Student: What surface of the target does this binder cover?

Tutor: A lysine-rich patch of helix, strands and loops on deoxyuridine 5'-triphosphate nucleotidohydrolase from Alphaproteobacteria. All structures and outcomes here are computed, not measured.

Student: The target sequence is: MNVIKIKFSDNGKSIYKLKQATKGSAGFDLKAAIPKSLILKSNCSILIPCGISIALPPNLEAQVRPRSGLALKHQITVLNSPGTIDSDYRGEICVILINHGNKKFEVVPKMRIAQIIFAEIANIKLKEVVTLDKTKRGEDGFGSTGLN

The starting antibody Fv, numbered sequentially along each chain, is: VH: QVQLQQSDAELVKPGASVKISCKASGYTFTDYDIHWAKQKPEQGLEWIGYIDPENGDIKYNEKFKGKATLTADKSSSTAYMQLNSLTSEDSAVYFCKRMGFAHWGQGTTLTVSS VL: DIQMTQSPASLSVSVGETVTITCRASENLLDLLAWYQQKQGKSPQLLVYAVEVLLDGVPSRFSGSGSGTQYSLKINSLQSEDFGSYYCQHDYNGVLTFGGGTRLEIK

Modelled complex:
Amino acid sequence: MNVIKIKFSDNGKSIYKLKQATKGSAGFDLKAAIPKSLILKSNCSILIPCGISIALPPNLEAQVRPRSGLALKHQITVLNSPGTIDSDYRGEICVILINHGNKKFEVVPKMRIAQIIFAEIANIKLKEVVTLDKTKRGEDGFGSTGLN
Amino acid sequence: QVQLQQSDAELVKPGASVKISCKASGYTFTDYDIHWAKQKPEQGLEWIGYIDPENGDIKYNEKFKGKATLTADKSSSTAYMQLNSLTSEDSAVYFCKRMGFAHWGQGTTLTVSS
Amino acid sequence: DIQMTQSPASLSVSVGETVTITCRASENLLDLLAWYQQKQGKSPQLLVYAVEVLLDGVPSRFSGSGSGTQYSLKINSLQSEDFGSYYCQHDYNGVLTFGGGTRLEIK
């Protein structure tokens, strides 16, 4: 079992309930740790602090992902999704929200704005070669049989 | 501090028009829509529509199309609602409210009486 | 268009009782739901936003809950100053929907 240390900012301490956040351990909701509402205009992005910092084990990463309902109904998503958090990052977790809709959206304090999930990272070493081993698929991608 | 100050109560005759004002202060007026709602005595709230002061975009509840006209004046940070062809059914308290949940005007009572 | 049904329409209760007011929606509100209290002759006053977040200064005997299409406002140990009307409200891309209201009267 991986243990993830979590630190709350002053704004974050009042909005998260740690016991409930650890149930269903795939991830948890990120909330807007802002003192007052912010307006996210059409075709704009804004950085929203979430009031938490984490220390990941070296074999894990965290990813910031959008809430599907906000994407569907309000065209609000996470600009850099999946927003990867490396195991050595200790800064406050922030969400870059973007509004692809044509209507202003109000981000209210403490609302759920995104989710964070945890995943194992692959242990890899890159080896440069001149040629790649052949496969049946080969270079076929993106409909290459019709486009190249 | 955010404040929405509405114009005074109105007593008008049937068939007339009235224009209710909502003067905003304590924030950037063009950043937030202004909504209007109607409430008859001892009844619920009805949404009338909104105006975006930044670009003039307006949306009405279908029930109020032709009855209400929304405008906004950036230079005075004031939103307006005009009600036309007044009848006794238009007697109500009318509120402006800022986009979001927290900020309401104090209400303007309209009495339509012969 | 989103439809919201608030119940009960009115309720007569004694001080010290616990009441629950419900709001049902025709579709998922994504936690974009607020509760207001309105005293006679006054504008609505925000109590709860984002389903369960109490506005500063609102007594802890008030609580909001729910998700998806069903939401509740609960008042524990009702006080005499709690009577009045209560409304739920949702905002979908600038279209506001109010519940029909609940008139809470002291028995």
């Amino acid at each position: 079992m991986n243990v993830i240390k979590i630190k709350f900012s002053d704004n974050g301490k009042s909005i998260y309930k740690l016991k409930q956040a650890t149930k269903g351990s795939a991830g948890f909701d990120l909330k807007a740790a802002i003192p007052k509402s912010l307006i996210l205009k059409s075709n704009c992005s804004i950085l929203i602090p979430c009031g938490i910092s984490i220390a990941l084990p070296p074999n894990l990463e965290a990813q910031v992902r959008p809430r599907s309902g906000l994407a569907l109904k309000h065209q609000i998503t996470v600009l850099n999704s999946p927003g990867t958090i490396d195991s050595d990052y200790r800064g406050e977790i922030c969400v870059i929200l973007i509004n692809h809709g044509n209507k202003k959206f109000e981000v209210v304090p403490k609302m759920r704005i995104a989710q964070i999930i945890f995943a194992e990272i692959a242990n890899i070493k890159l080896k440069e070669v001149v040629t790649l081993d052949k496969t049946k698929r080969g270079e076929d991608g993106f409909g290459s049989t019709g486009l190249n | 501090q955010v404040q929405l100050q509405q114009s005074d109560a109105e007593l008008v005759k049937p068939g007339a028009s009235v224009k209710i004002s909502c003067k905003a202060s304590g924030y950037t007026f063009t950043d937030y829509d202004i909504h209007w709602a109607k409430q008859k005595p001892e009844q619920g709230l009805e949404w009338i529509g909104y105006i975006d002061p930044e670009n003039g975009d307006i949306k009405y509840n279908e029930k109020f199309k032709g009855k209400a006209t929304l405008t906004a004046d950036k230079s005075s940070s004031t939103a307006y609602m005009q009600l036309n062809s007044l009848t006794s059914e238009d007697s109500a308290v009318y509120f402006c409210k800022r986009m979001g949940f927290a900020h309401w005007g104090q209400g303007t009572t309209l009495t339509v009486s012969s | 268009d989103i439809q919201m049904t608030q119940s009960p329409a009115s309720l007569s209760v004694s001080v010290g009782e616990t009441v629950t007011i419900t709001c049902r929606a025709s579709e998922n509100l994504l936690d974009l739901l607020a509760w207001y209290q309105q005293k006679q002759g006054k504008s609505p006053q925000l109590l709860v936003y984002a389903v369960e977040v109490l506005l500063d200064g609102v007594p802890s005997r008030f609580s909001g809950s729910g998700s998806g299409t069903q939401y509740s406002l609960k008042i524990n140990s009702l006080q005499s100053e709690d009577f009045g009307s209560y409304y739920c409200q949702h905002d979908y891309n600038g279209v506001l929907t109010f519940g029909g209201g609940t008139r809470l009267e002291i028995k």

Call the best design so far the parent. Should mutating heavy-chain aspartate 31 to proline make binding worse?

Tutor: No, it is predicted to bind better and becomes the parent. Position 31 loses its salt bridge to target Lys41 but keeps its backbone hydrogen bond to target Lys104. The contacts don't clearly explain the gain; proline may stiffen the loop.

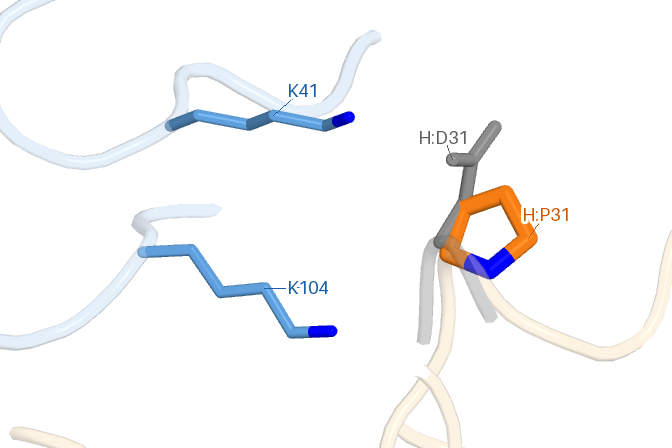
Heavy-chain aspartate 31 (gray) to proline (orange), with target Lys41 and Lys104 (blue). Only one of the repeated predictions is pictured each time, with dashes for its possible hydrogen bonds; the text counts only contacts that most of the models share.

Student: Would heavy-chain aspartate 33 to asparagine with light-chain asparagine 93 to glutamine tighten or loosen the grip?

Tutor: Neither, by prediction, so the parent stays. Salt bridges from position 33 to target Lys103 and Lys104 disappear, and the glutamine trades a hydrogen bond from target His74 to Gln75. New heavy-chain bonds to both lysines may compensate.

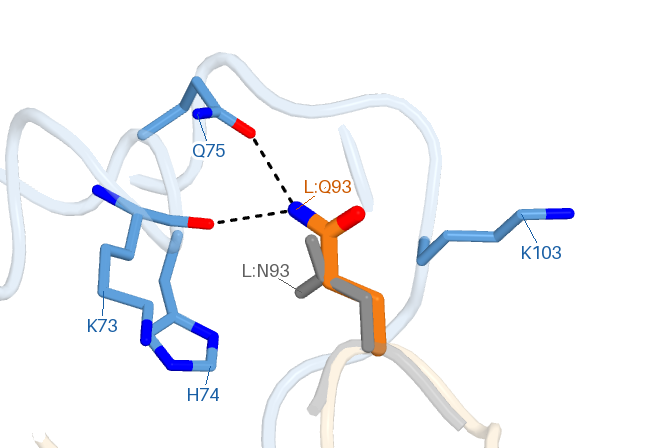
Light-chain asparagine 93 to glutamine, with target Lys73, His74, Gln75 and Lys103.

Student: Is heavy-chain glycine 100 to leucine with light-chain tyrosine 92 to aspartate an upgrade or a downgrade?

Tutor: A predicted sideways move, which isn't kept. Leucine adds packing against target Glu106, while aspartate abandons the tyrosine's contacts with target Lys73 and His74. The effects may cancel.

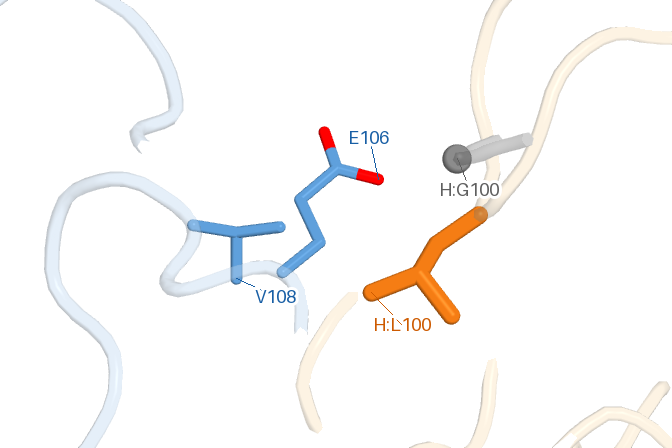
Heavy-chain glycine 100 to leucine, with target Glu106 and Val108.

Student: What follows from light-chain leucine 29 to aspartate with light-chain tyrosine 92 to glutamate?

Tutor: Predicted binding strengthens, making this variant the parent. Position 29, previously without steady contact, hydrogen-bonds to target Ser68. Glutamate gives up the tyrosine's packing against target His74 but forms a salt bridge with target Lys73, perhaps reaching where the shorter aspartate cannot. Neither mutation can be credited alone.

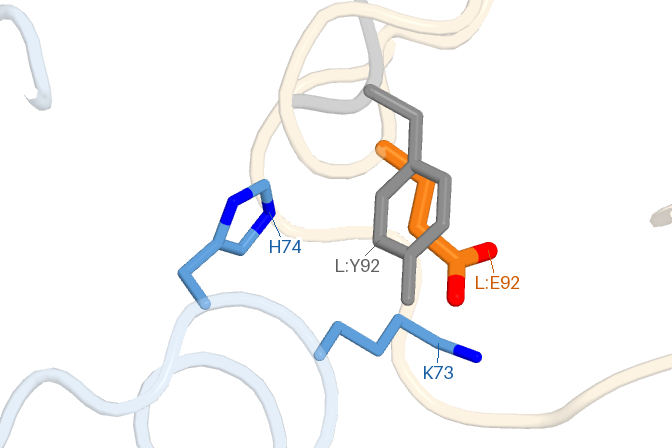
Light-chain tyrosine 92 to glutamate, with target Lys73 and His74.

Student: Should heavy-chain methionine 99 to tyrosine bind worse than this parent?

Tutor: Yes, it is predicted to, and is dropped. Methionine lies against target Ile39, Lys104 and Glu106. Tyrosine exchanges Lys104 for target Phe105 and bonds to the Glu106 backbone. Despite that bond, a flexible side chain may fit these strands better than a rigid ring.

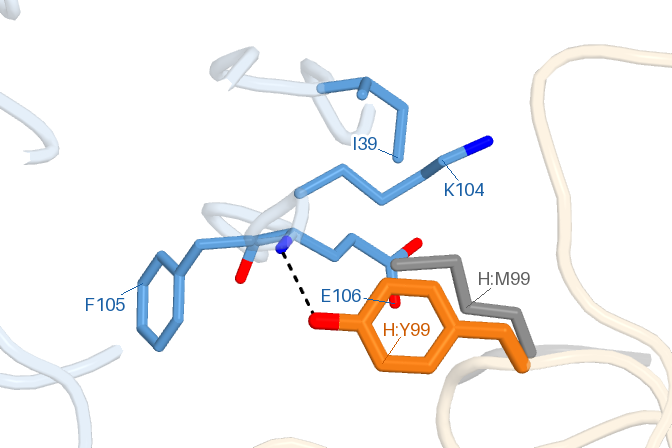
Heavy-chain methionine 99 to tyrosine, with target Ile39, Lys104, Phe105 and Glu106.

Student: Would light-chain glutamate 52 to aspartate tighten or loosen the hold?

Tutor: Neither is expected, so glutamate stays. The shorter acid keeps the salt bridge to target Arg112 and loses the one to target Lys31, which seems dispensable.

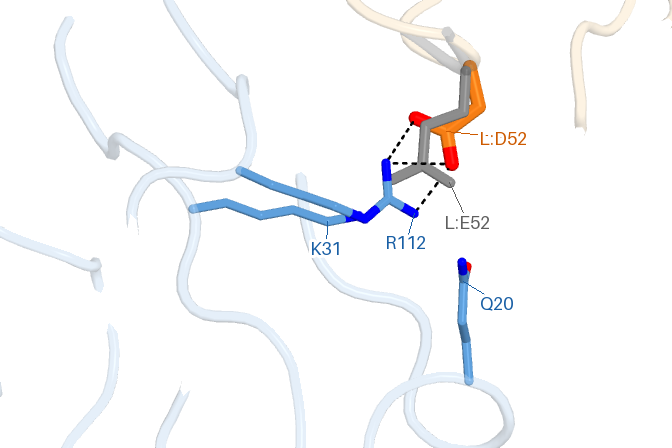
Light-chain glutamate 52 to aspartate, with target Lys31 and Arg112.

Student: Is light-chain aspartate 31 to tyrosine with light-chain tyrosine 49 to methionine a step up or down?

Tutor: A large predicted step down, so both are discarded. The new tyrosine touches target Arg67, Leu70 and Met111 but sacrifices the Arg67 salt bridge. Methionine still meets target Val108 but loses the hydrogen bond to the target's Pro109 backbone.

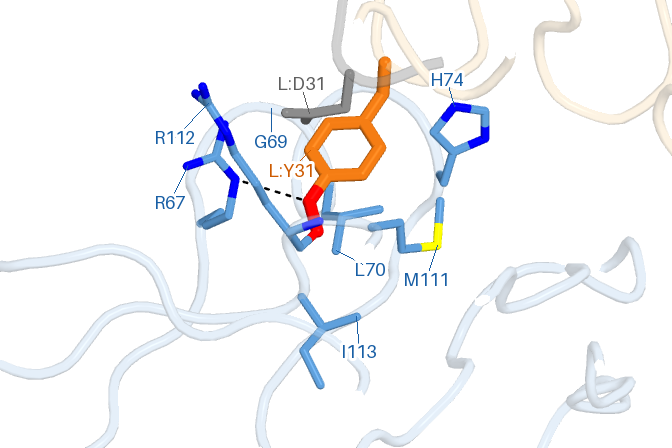
Light-chain aspartate 31 to tyrosine, with target Arg67, Leu70, Met111 and Arg112.

Student: What does light-chain aspartate 31 to tyrosine do alone?

Tutor: Modelled binding weakens, so aspartate stays. The ring rests against target Arg67, Gly69 and Leu70, apparently a poor substitute for charge pairing, and light-chain Asp29 loses its bond to target Ser68. The smaller setback suggests that the methionine adds harm in the previous variant.

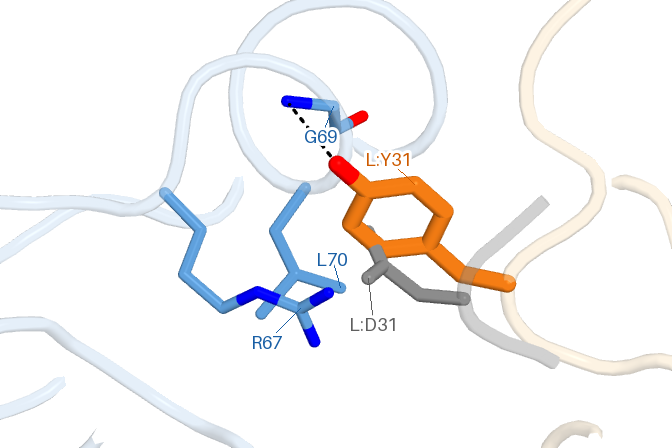
Light-chain aspartate 31 to tyrosine, with target Arg67, Gly69 and Leu70.

Student: Should light-chain asparagine 93 to threonine bind worse?

Tutor: No, about the same by prediction, and the parent stands. Threonine retains packing against target Lys103, and the lost backbone hydrogen bond to target His74 appears to matter little.

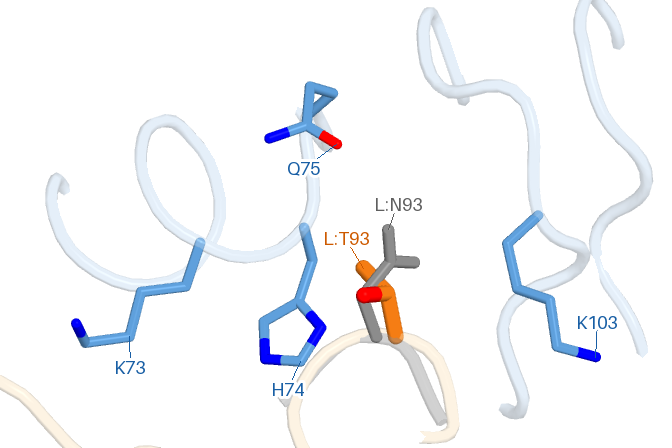
Light-chain asparagine 93 to threonine, with target His74 and Lys103.

Student: Would heavy-chain tyrosine 32 to tryptophan tighten or loosen the grip?

Tutor: Neither, as modelled, so tyrosine stays. The larger ring keeps contact with target Ile39 and also reaches target Glu106, without evident benefit.

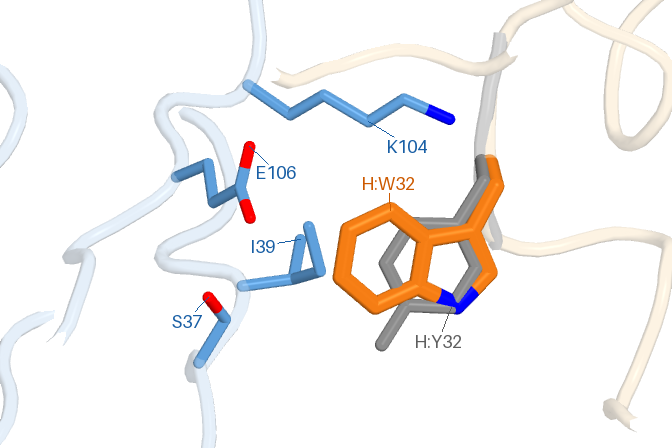
Heavy-chain tyrosine 32 to tryptophan, with target Ile39 and Glu106.

Student: Is light-chain tyrosine 49 to phenylalanine with light-chain glutamate 52 to proline an upgrade or a downgrade?

Tutor: A predicted downgrade, and it is dropped. Phenylalanine still touches target Val108 but lacks the hydroxyl that bonds to the target's Pro109 backbone. Proline contacts target Arg112 but forfeits the salt bridges to it and Lys31. Either mutation could be responsible.

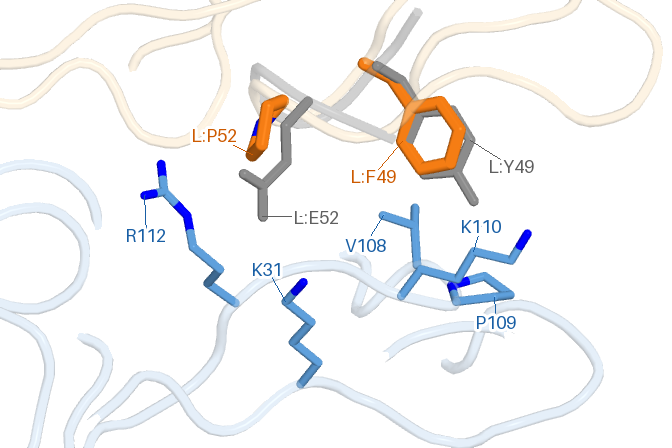
Light-chain tyrosine 49 to phenylalanine and glutamate 52 to proline, with target Lys31, Val108, Pro109 and Arg112.

Student: What comes of light-chain asparagine 28 to glutamine with light-chain histidine 90 to glutamate?

Tutor: Predicted binding is unchanged, as is the parent. Position 28 bonds to target Lys73 through its backbone, which glutamine preserves. Position 90 only grazes that lysine with either side chain.

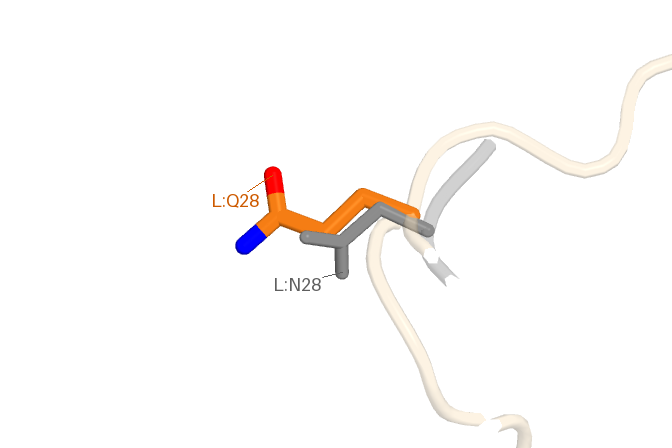
Light-chain asparagine 28 to glutamine, with no target residue near enough to draw.

Student: Should heavy-chain aspartate 52 to glycine weaken binding?

Tutor: No, it is computed to be about level, and the parent stays. A salt bridge to target Lys104 vanishes, but heavy-chain Asp33 also pairs with that lysine, possibly making it redundant.

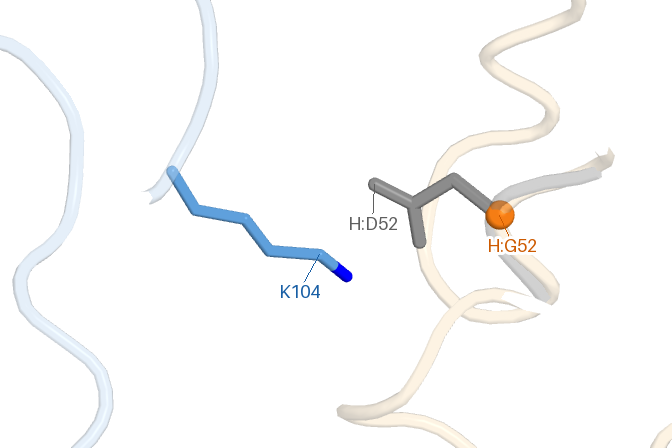
Heavy-chain aspartate 52 to glycine, with target Lys104.

Student: Would light-chain glutamate 52 to aspartate with light-chain asparagine 93 to aspartate tighten or loosen things?

Tutor: No shift is predicted, so neither is kept. Position 52 again releases target Lys31 while holding Arg112, and position 93 keeps its contacts with target His74 and Lys103.

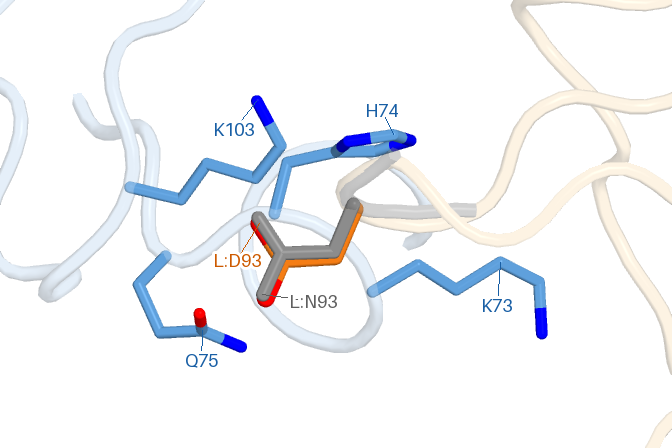
Light-chain asparagine 93 to aspartate, with target His74 and Lys103.

Student: Is light-chain aspartate 56 to asparagine a step up or down?

Tutor: A sideways step in the prediction, and not adopted. The salt bridge to target Lys110 fades to a glancing contact. Water may screen that pair enough that it contributes little.

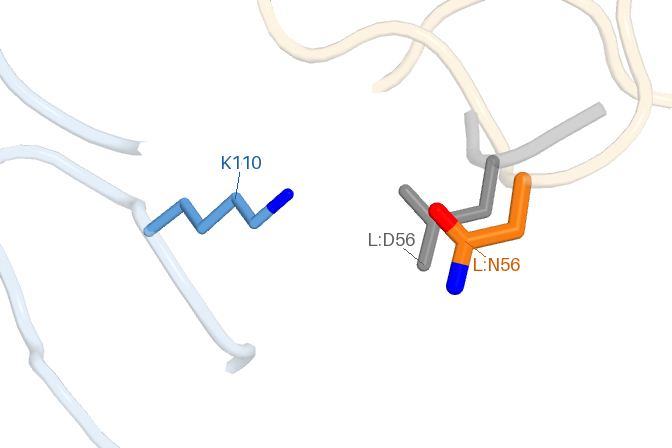
Light-chain aspartate 56 to asparagine, with target Lys110.

Student: What effect does heavy-chain proline 31 to methionine have?

Tutor: Essentially none on predicted binding, so proline stays. Methionine keeps the backbone bond to target Lys104 and adds packing against target Ile39. Since a flexible residue matches proline, the earlier gain may owe more to removing aspartate than to stiffening the loop.

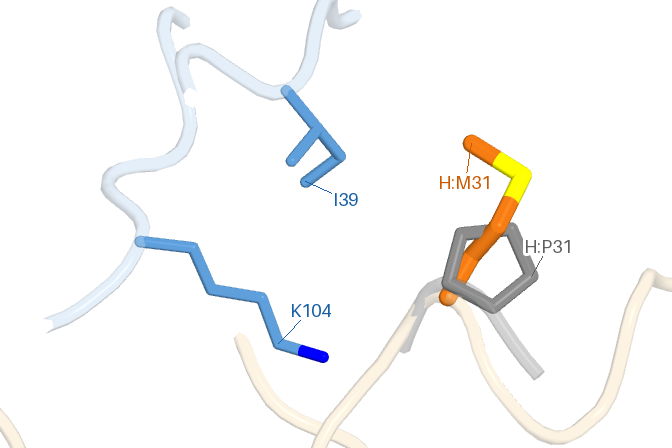
Heavy-chain proline 31 to methionine, with target Ile39 and Lys104.

Student: Should light-chain asparagine 28 to serine with light-chain asparagine 93 to aspartate bind worse?

Tutor: No, it is expected to match the parent, which stays. Serine preserves the backbone bond to target Lys73. Aspartate keeps the contacts with target His74 and Lys103 without gaining a salt bridge.

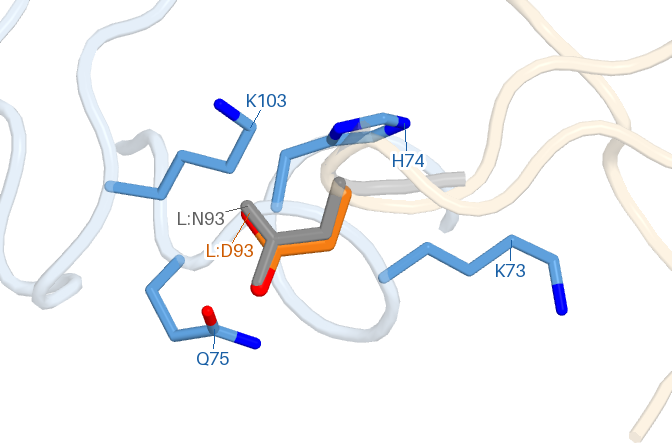
Light-chain asparagine 93 to aspartate, with target Lys73, His74 and Lys103.

Student: Which design is best overall?

Tutor: The one carrying heavy-chain Pro31 with light-chain Asp29 and Glu92, predicted to bind far better than the start. Its sequence is: VH: QVQLQQSDAELVKPGASVKISCKASGYTFTPYDIHWAKQKPEQGLEWIGYIDPENGDIKYNEKFKGKATLTADKSSSTAYMQLNSLTSEDSAVYFCKRMGFAHWGQGTTLTVSS VL: DIQMTQSPASLSVSVGETVTITCRASENDLDLLAWYQQKQGKSPQLLVYAVEVLLDGVPSRFSGSGSGTQYSLKINSLQSEDFGSYYCQHDENGVLTFGGGTRLEIK

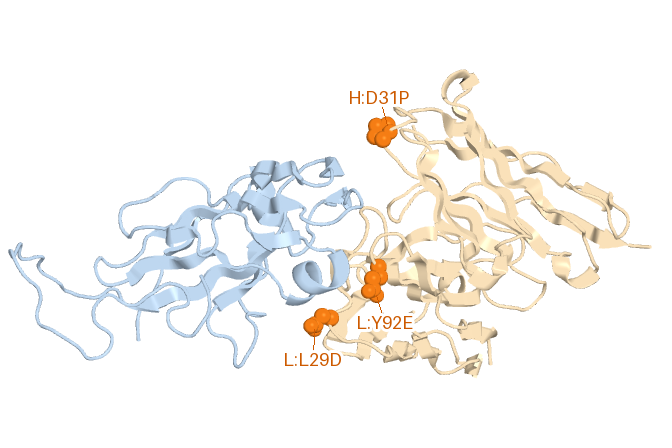
The final complex, with the target pale blue, the binder pale orange and the mutated side chains as orange spheres.

Student: What does this target want from a binder?

Tutor: The predictions favor well-placed light-chain acids: Asp31 against target Arg67, and Asp29 and Glu92, taken together, against target Ser68 and Lys73. They also favor keeping light-chain Tyr49 beside target Val108 and Pro109, and either acid at light-chain 52 facing target Arg112, though neither feature is removed alone. On the heavy chain, they favor uncharged proline or methionine at 31 and flexible Met99 against target Ile39, Lys104 and Glu106.

They argue against tyrosine at light-chain 31 or heavy-chain 99. Not every charge pair counts, since heavy-chain Asp52 and light-chain Asp56 each appear dispensable, and light-chain 28 and 93 tolerate several polar side chains.